A binder for the N-terminal region of a MaoC-like dehydratase domain-containing protein from a Rhodobiaceae bacterium faces a mixed chemical problem. The site combines a β-strand, whose backbone offers hydrogen bonds, with helices bearing both hydrophobic and polar side chains. All structures and outcomes here are computed, so read every effect on binding as a prediction.

Target: MLNLNAINYEFPGDSFIIDKKTNELVSLSTGKQTSINIDNNDSHQIFSLIAMSHSGISLDELFKLLDFDVSKGPMLGQCDISFNSKIMLNQKYDVKGRIISLDHKKSKKIGDIDIVKFVVEIILEKEKIVSAEYTLILPC

Starting binder: MNTIRVERDPDDPTVGVVTFDDDDGDPDADIEVVVRMAPPSAVSPVPKRRGPPVLVLEDGDITIVIYRRER

Predicted structure:
């Protein structure tokens, strides 16, 4: 049984920076290199996925907070990320997160599961740059 | 507004397939991007889908893997 008091728990937060060298490796690997571009300092969009690791809470800590037994096999449901603007290279961003919902579902195919949603946000000067909503499926 | 969607891989519940709702229109269909979300205590190898990965980025609980599709 998950800890319902975890709803609205605010992650401790941390920060991150994307450097040009790492971004060039990713751009080369994904074929997103644009030789015709005007100079810009925009990062590849996939770096929005890294922000979770800078939210101040690990997955093990999150599962402990939720009273979830990891041996039951946590599953990724989905992640939906929206950009209000691009993440700039060599810019320090704050990362914040929060558990937004805990729901219980009965499924005849996979049995009882708990559905946990949390948000991770990349913030610059109090402006939300990126919002990522994660859905986890936690077998009961 | 640009978006990314991650959907769980049917073969590995800790792995998601990354889809870009593209902004610049670089539709290189020869690449695949996946993300693994797993605690370090549950270490497993990154999946081999179409051969060795082109790039692996690891940061805490997040591993991003880029493959080039063989076509």
């Amino acid at each position: 049984m998950l800890n319902l008091n975890a709803i609205n728990y605010e992650f401790p937060g941390d920060s991150f920076i994307i450097d040009k060298k790492t971004n060039e490796l990713v751009s080369l690997s994904t074929g997103k290199q644009t030789s015709i571009n005007i100079d810009n300092n925009d990062s590849h969009q996939i770096f929005s996925l890294i922000a979770m690791s800078h939210s101040g809470i690990s997955l093990d800590e999150l599962f402990k907070l939720l009273d979830f037994d990891v041996s039951k096999g946590p599953m990724l449901g989905q992640c939906d990320i929206s950009f209000n603007s691009k993440i700039m290279l060599n810019q320090k961003y704050d990362v914040k997160g929060r558990i937004i919902s805990l729901d219980h579902k009965k499924s005849k195919k996979i049995g009882d599961i708990d559905i946990v949603k949390f948000v991770v946000e990349i913030i610059l000067e109090k402006e939300k740059i990126v919002s990522a909503e994660y859905t986890l499926i936690l077998p009961c | 507004m640009n978006t990314i969607r991650v959907e769980r891989d049917p073969d590995d519940p800790t792995v998601g397939v990354v889809t870009f709702d593209d902004d610049d229109g670089d539709p290189d269909a020869d690449i695949e991007v996946v993300v693994r979300m797993a605690p370090p205590s549950a270490v497993s190898p990154v999946p081999k889908r179409r051969g060795p990965p082109v790039l692996v980025l690891e940061d805490g609980d997040i591993t991003i893997v880029i493959y080039r599709r063989e076509r």

Each round applies substitutions to the incumbent, the best design so far. Residues belong to the binder unless labelled as the target's.

## Round 1

M37->Q + L57->K is predicted to weaken binding. Strand residue M37 packs against target L59 and Y134, and L57 against target V26; their polar replacements only graze the target. Lost hydrophobic packing is the likely cost, and the starting design remains the incumbent.

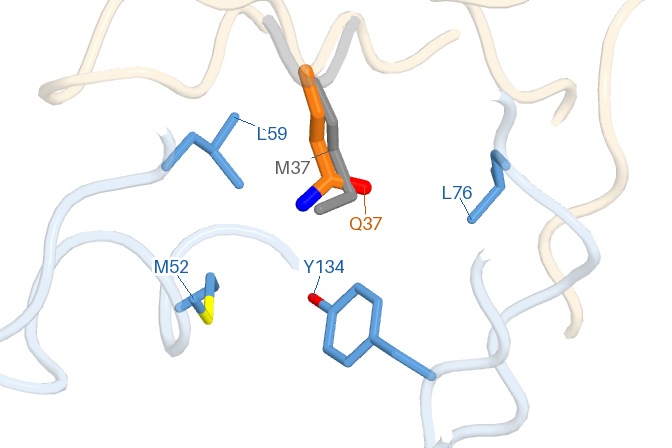
M37->Q beside target M52, L59, L76 and Y134, with the old side chain gray, the new one orange and target residues blue. Throughout, dashed lines are the polar contacts of just the one model drawn; the discussion ignores those that don't recur across predictions.

## Round 2

With M1->H + D21->Y, the modelled interaction gets stronger. The terminal histidine makes less contact with target F83 than methionine does, and loop position 21 has no consistent contact either way. The contacts do not explain the gain. This design becomes the incumbent.

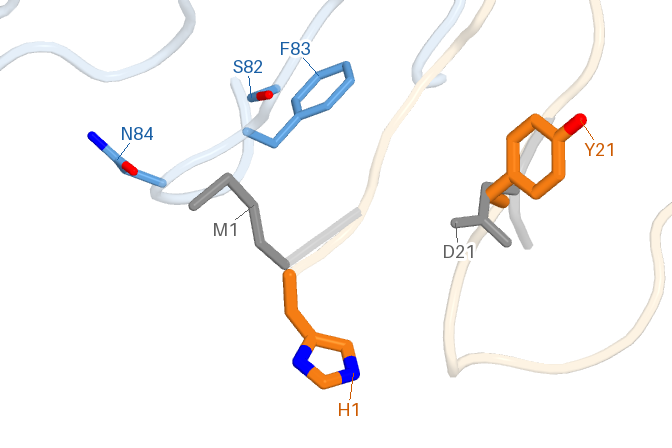
M1->H + D21->Y, with target S82, F83 and N84.

## Round 3

D26->E + I31->V + A42->Q is predicted to strengthen binding. Loop residues E26 and Q42 newly brush target K32 and V70, respectively, while strand residue V31 preserves packing on target T30. The N-terminus also rearranges: N2 trades its backbone hydrogen bond with target F83 for a bond to target D80, and T3 pairs with target I81. No substitution can be credited alone; all three pass into the new incumbent.

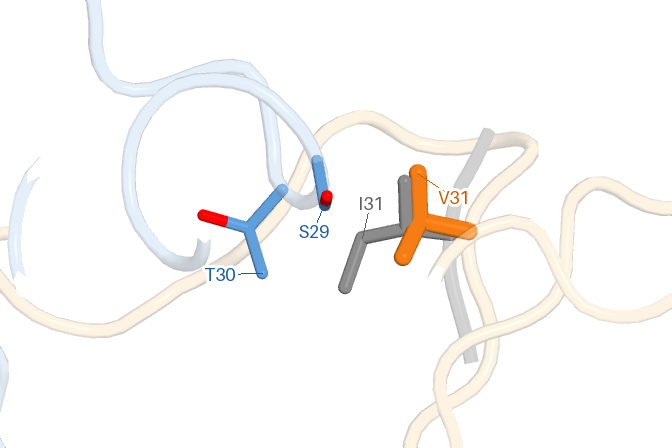
I31->V, with target S29 and T30.

## Round 4

E7->R + D28->I is expected to give a weaker binder and is dropped. Either residue at position 7 scarcely reaches target G77, but I28 loses the loop's backbone hydrogen bond with target T30. Aspartate may favor the loop shape that bond requires. The new N-terminal bonds of N2 and T3 also disappear.

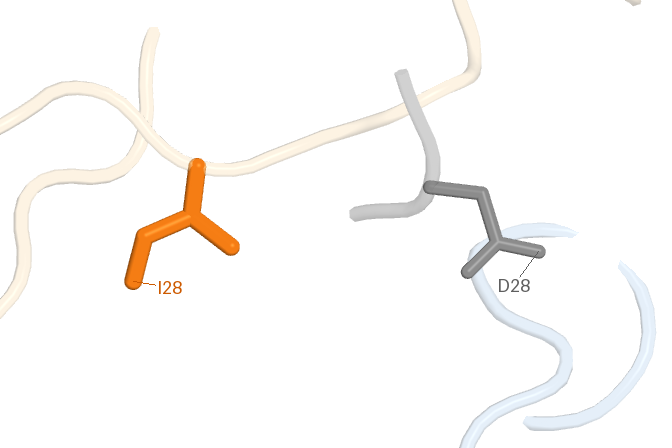
D28->I, with the old binder overlaid on the new pose and no target residue near enough to draw.

## Round 5

Predicted binding is much weaker with G16->M + M37->L + V54->K, so the incumbent stays. M16 packs on target L76, L37 moves from target Y134 to target L59 and L76, and K54 rests against target S29. More contact need not mean better fit: these strand residues may crowd the interface around target L76.

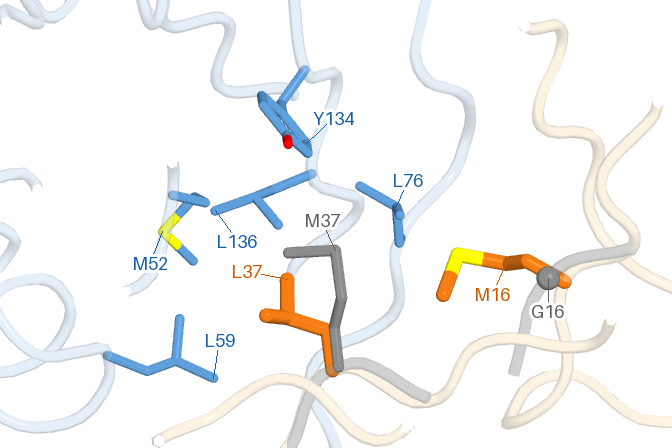
M37->L + G16->M, with target M52, L59, L76, Y134 and L136.

## Round 6

R8->T + D24->S + L55->Q weakens the modelled interaction and is discarded. On the first strand, T8 still hydrogen-bonds to the target backbone but lacks arginine's packing on target M75 and L76. S24 gives up a salt bridge with target K86, and Q55 loses packing on target L25 and V26. Any of these losses could contribute.

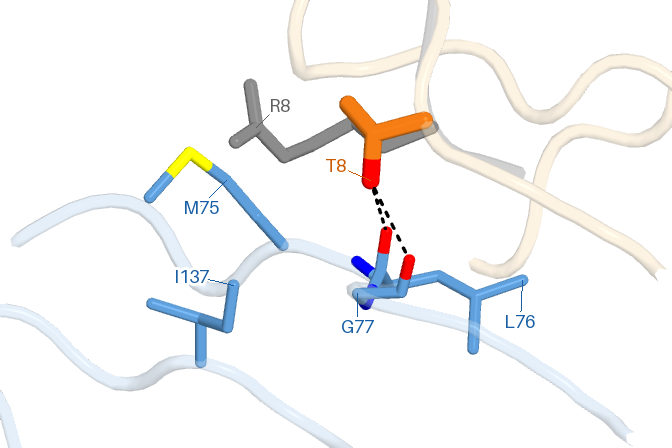
R8->T, with target M75, L76, G77 and I137.

## Round 7

A29->G + I62->V makes predicted binding weaker, leaving the incumbent in place. Loop position 29 has no lasting contact before or after, and strand position 62 still packs on target M52. These contacts offer little explanation, though glycine may loosen the loop and valine supplies less hydrophobic surface.

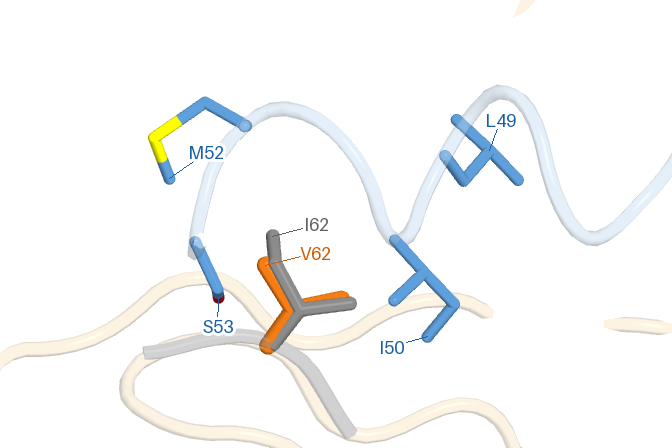
I62->V, with target L49, I50, M52 and S53.

## Round 8

G16->M + P40->R is expected to be a far weaker binder and is set aside. Loop residue R40 adds a backbone hydrogen bond to target D60, and M16 again presses on target L76. Both large declines so far include M16, suggesting that this position has little room, although the substitution is never isolated.

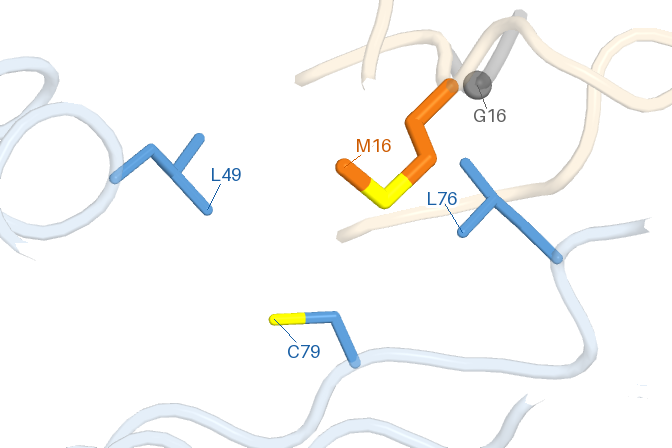
G16->M, with target L49, L76 and C79.

## Round 9

Under P40->N + D61->L, the modelled interaction gets much weaker, and neither is kept. Loop residue L61 adds packing on target M52 and S53 but cannot replace aspartate's hydrogen bond to the backbone of target L59. N40, like proline, only skims target D60. Losing the polar anchor, proline's rigidity or both may be responsible.

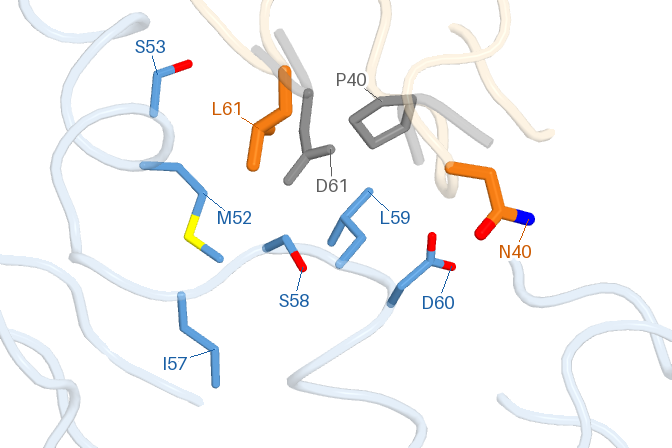
D61->L + P40->N, with target M52, S53, L59 and D60.

## Round 10

The incumbent holds against T14->N + F20->L + L57->F, which is predicted to weaken binding. Strand residue F20 spans target H44, Q45 and I46, whereas the smaller leucine packs only on target Q45. F57 exchanges target V26 for target F47 and I50, and position 14 stays marginal. Reduced coverage at position 20 is a plausible cause.

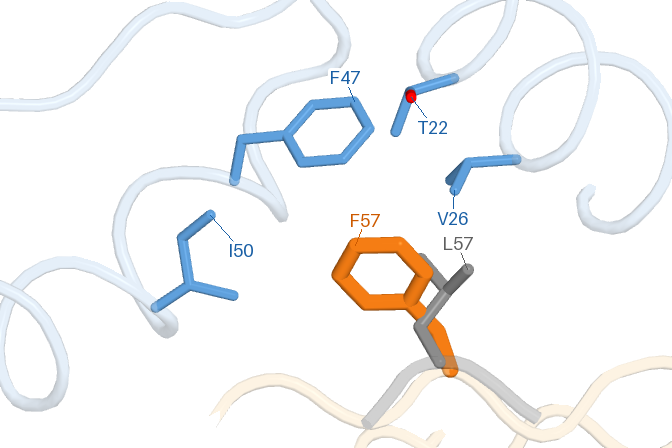
L57->F, with target T22, V26, F47 and I50.

## Round 11

N2->A + V54->K leaves predicted binding essentially unchanged, and the incumbent is retained. Alanine loses the hydrogen bond to target D80, while K54 packs on target S29. Unless the effects cancel, that bond matters little, and K54 is an unlikely cause of the decline in round 5.

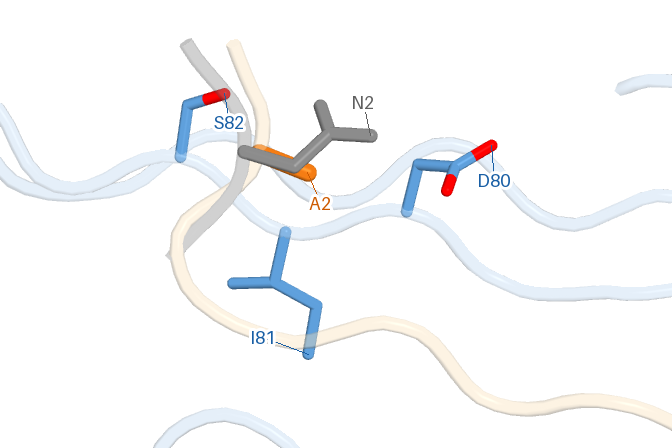
N2->A, with target D80, I81 and S82.

## Round 12

H1->Y + R8->K + I64->M is predicted to weaken binding sharply and is dropped. Y1 gains packing along target F83 to K86. K8 keeps the charge yet loses arginine's hold on target M75 and L76, and M64 no longer packs on target I46 and I50. Side-chain shape seems to matter at these strand positions, beyond charge or hydrophobicity.

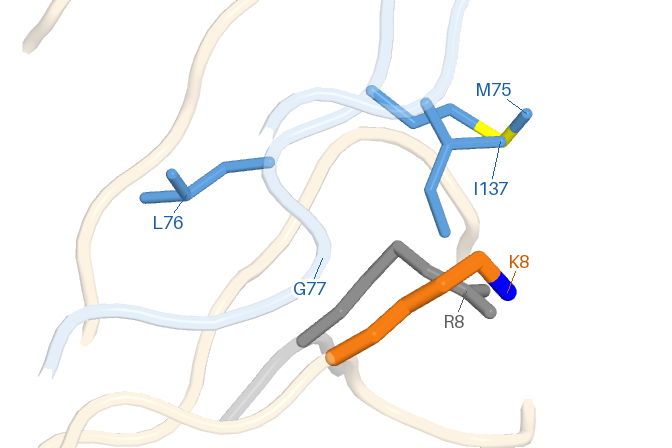
R8->K, with target M75, L76, G77 and I137.

## Round 13

The design carrying E7->D + R68->V is expected to be a weaker binder, so the incumbent continues. Both strand residues shorten, giving up glancing contacts: position 7 with target G77, position 68 with target L28 to G31. Such light contacts explain the result only tentatively.

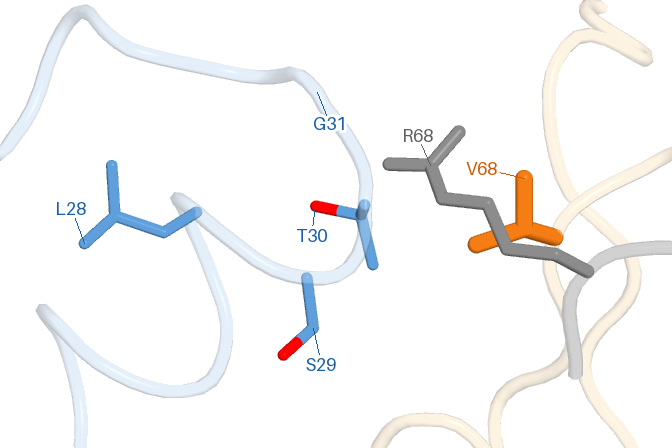
R68->V, with target L28, S29, T30 and G31.

## Round 14

Predicted binding becomes far weaker with T3->L + V6->W + D59->Q, and none is retained. L3 loses threonine's hydrogen bond to the backbone of target F83. W6 loses backbone pairing with target C79, and neighboring I4 with target I81, suggesting that the bulky ring disturbs the paired strands. Q59 also loses contact with target H54.

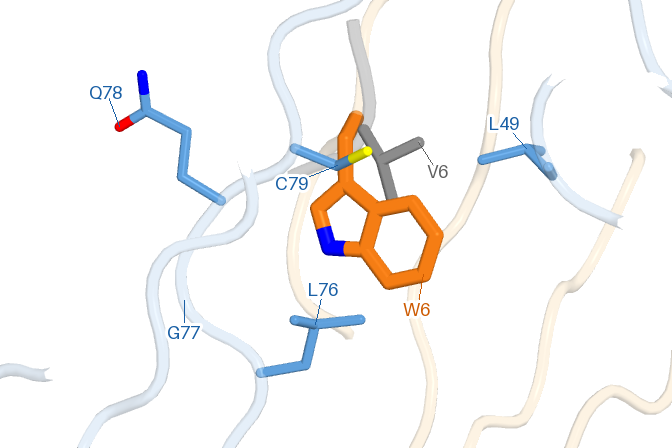
V6->W, with target L49, L76, G77, Q78 and C79.

## Round 15

D23->N + M37->Q + S41->G greatly weakens the modelled interaction and is discarded. The loop substitutions remove hydrogen bonds from position 23 to target K32 and from position 41 to target D60. Q37 packs on target L59 instead of target Y134. Every replacement of M37 tried loses that aromatic packing, which may suit methionine's flexible, nonpolar chain.

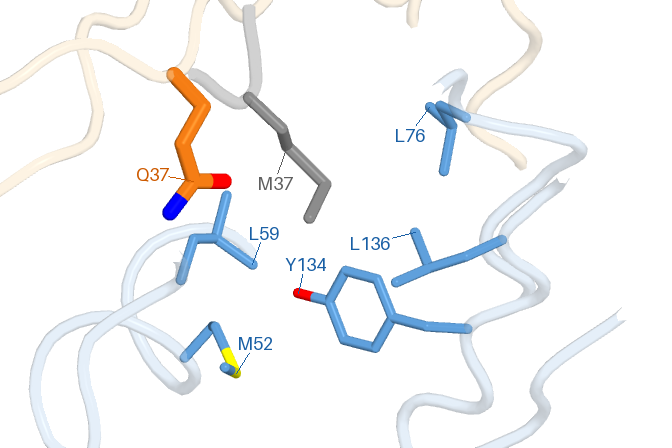
M37->Q, with target M52, L59, L76, Y134 and L136.

## Round 16

With D28->N + D59->F, predicted binding is weaker and the incumbent stands. Even the similarly shaped N28 loses the backbone bond with target T30. Strand residue F59 still packs on target I50 but forfeits hydrogen bonds to target S53 and H54. Since glutamine also loses the histidine, a short carboxylate appears to fit here.

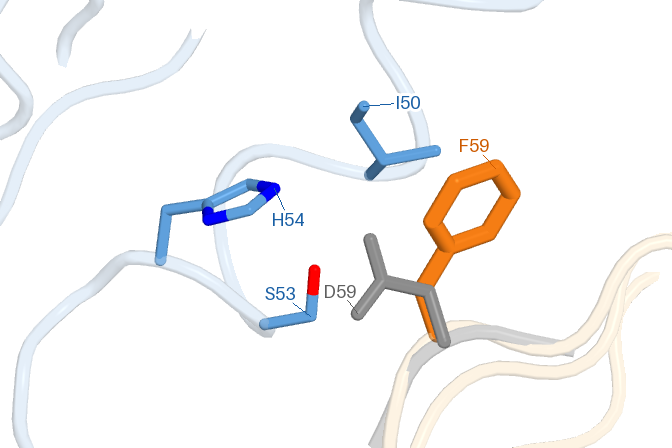
D59->F, with target I50, S53 and H54.

## Round 17

R5->N + D28->L is expected to be a much weaker binder and is not adopted. On the first strand, N5 hydrogen-bonds to target D80 but lacks arginine's salt bridge and its reach to target Q78. L28 loses the bond with target T30. The decline exceeds those with other position 28 variants, hinting that the charge pair matters.

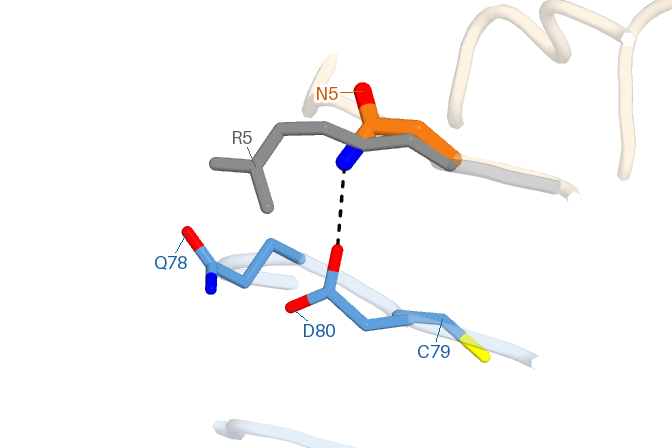
R5->N, with target Q78, C79 and D80.

## Round 18

The modelled interaction gets weaker with F20->Y + E26->D + V54->Q, so the incumbent remains. Y20 keeps phenylalanine's contacts with target H44, Q45 and I46, Q54 stays marginal, and D26 loses a faint contact with target K32. The contacts give no clear cause, though burying the added hydroxyl could be costly.

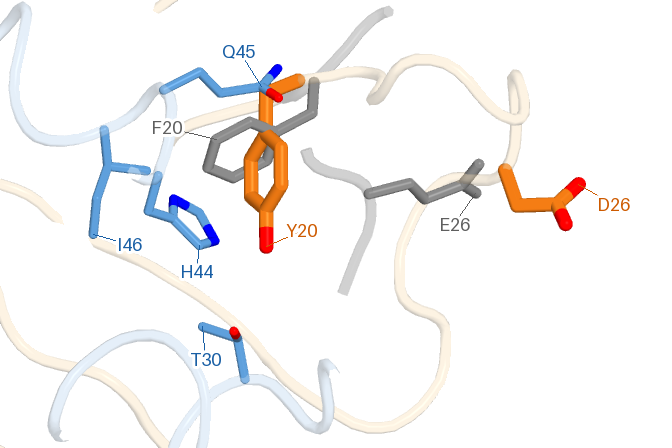
F20->Y + E26->D, with target T30, H44, Q45 and I46.

## What the predictions favor

The best design comes from round 3 and carries M1->H + D21->Y + D26->E + I31->V + A42->Q. It has a confidently modelled interface and stronger predicted binding than the start.

Final binder: HNTIRVERDPDDPTVGVVTFYDDDGEPDADVEVVVRMAPPSQVSPVPKRRGPPVLVLEDGDITIVIYRRER

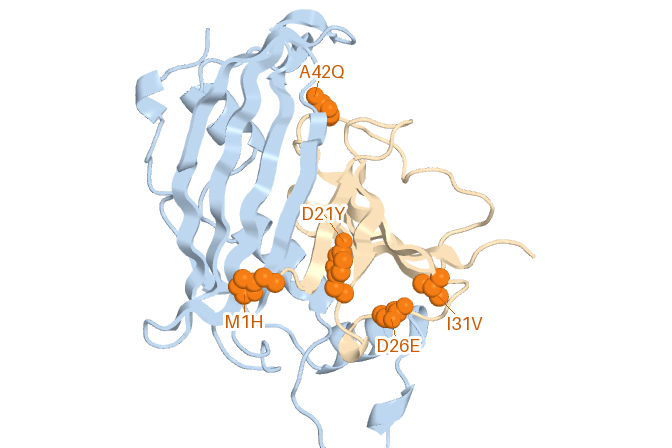
The final complex, with the target pale blue, the binder pale orange and side chains that differ from the start as orange spheres.

Because substitutions come in groups, individual preferences remain inferences. The predictions favor a first strand paired with target G77 to I81, with compact V6, an arginine at 5 for target D80 and another at 8 for target M75 and L76. The bonds from N2 to target D80 and T3 to target I81 vanish in most later variants, so they look fragile.

The hydrophobic surface appears to want fitted nonpolar side chains: F20 and I64 at target I46, M37 at target Y134, L55 and L57 at target V26, and I62 at target M52. Around it, the models favor aspartates at 28, 59 and 61, bonding to target T30, H54 and L59, respectively. They disfavor bulk at 6 and 16, replacing P40, polar residues at the packing positions, and trading hydrogen bonds for extra hydrophobic contact.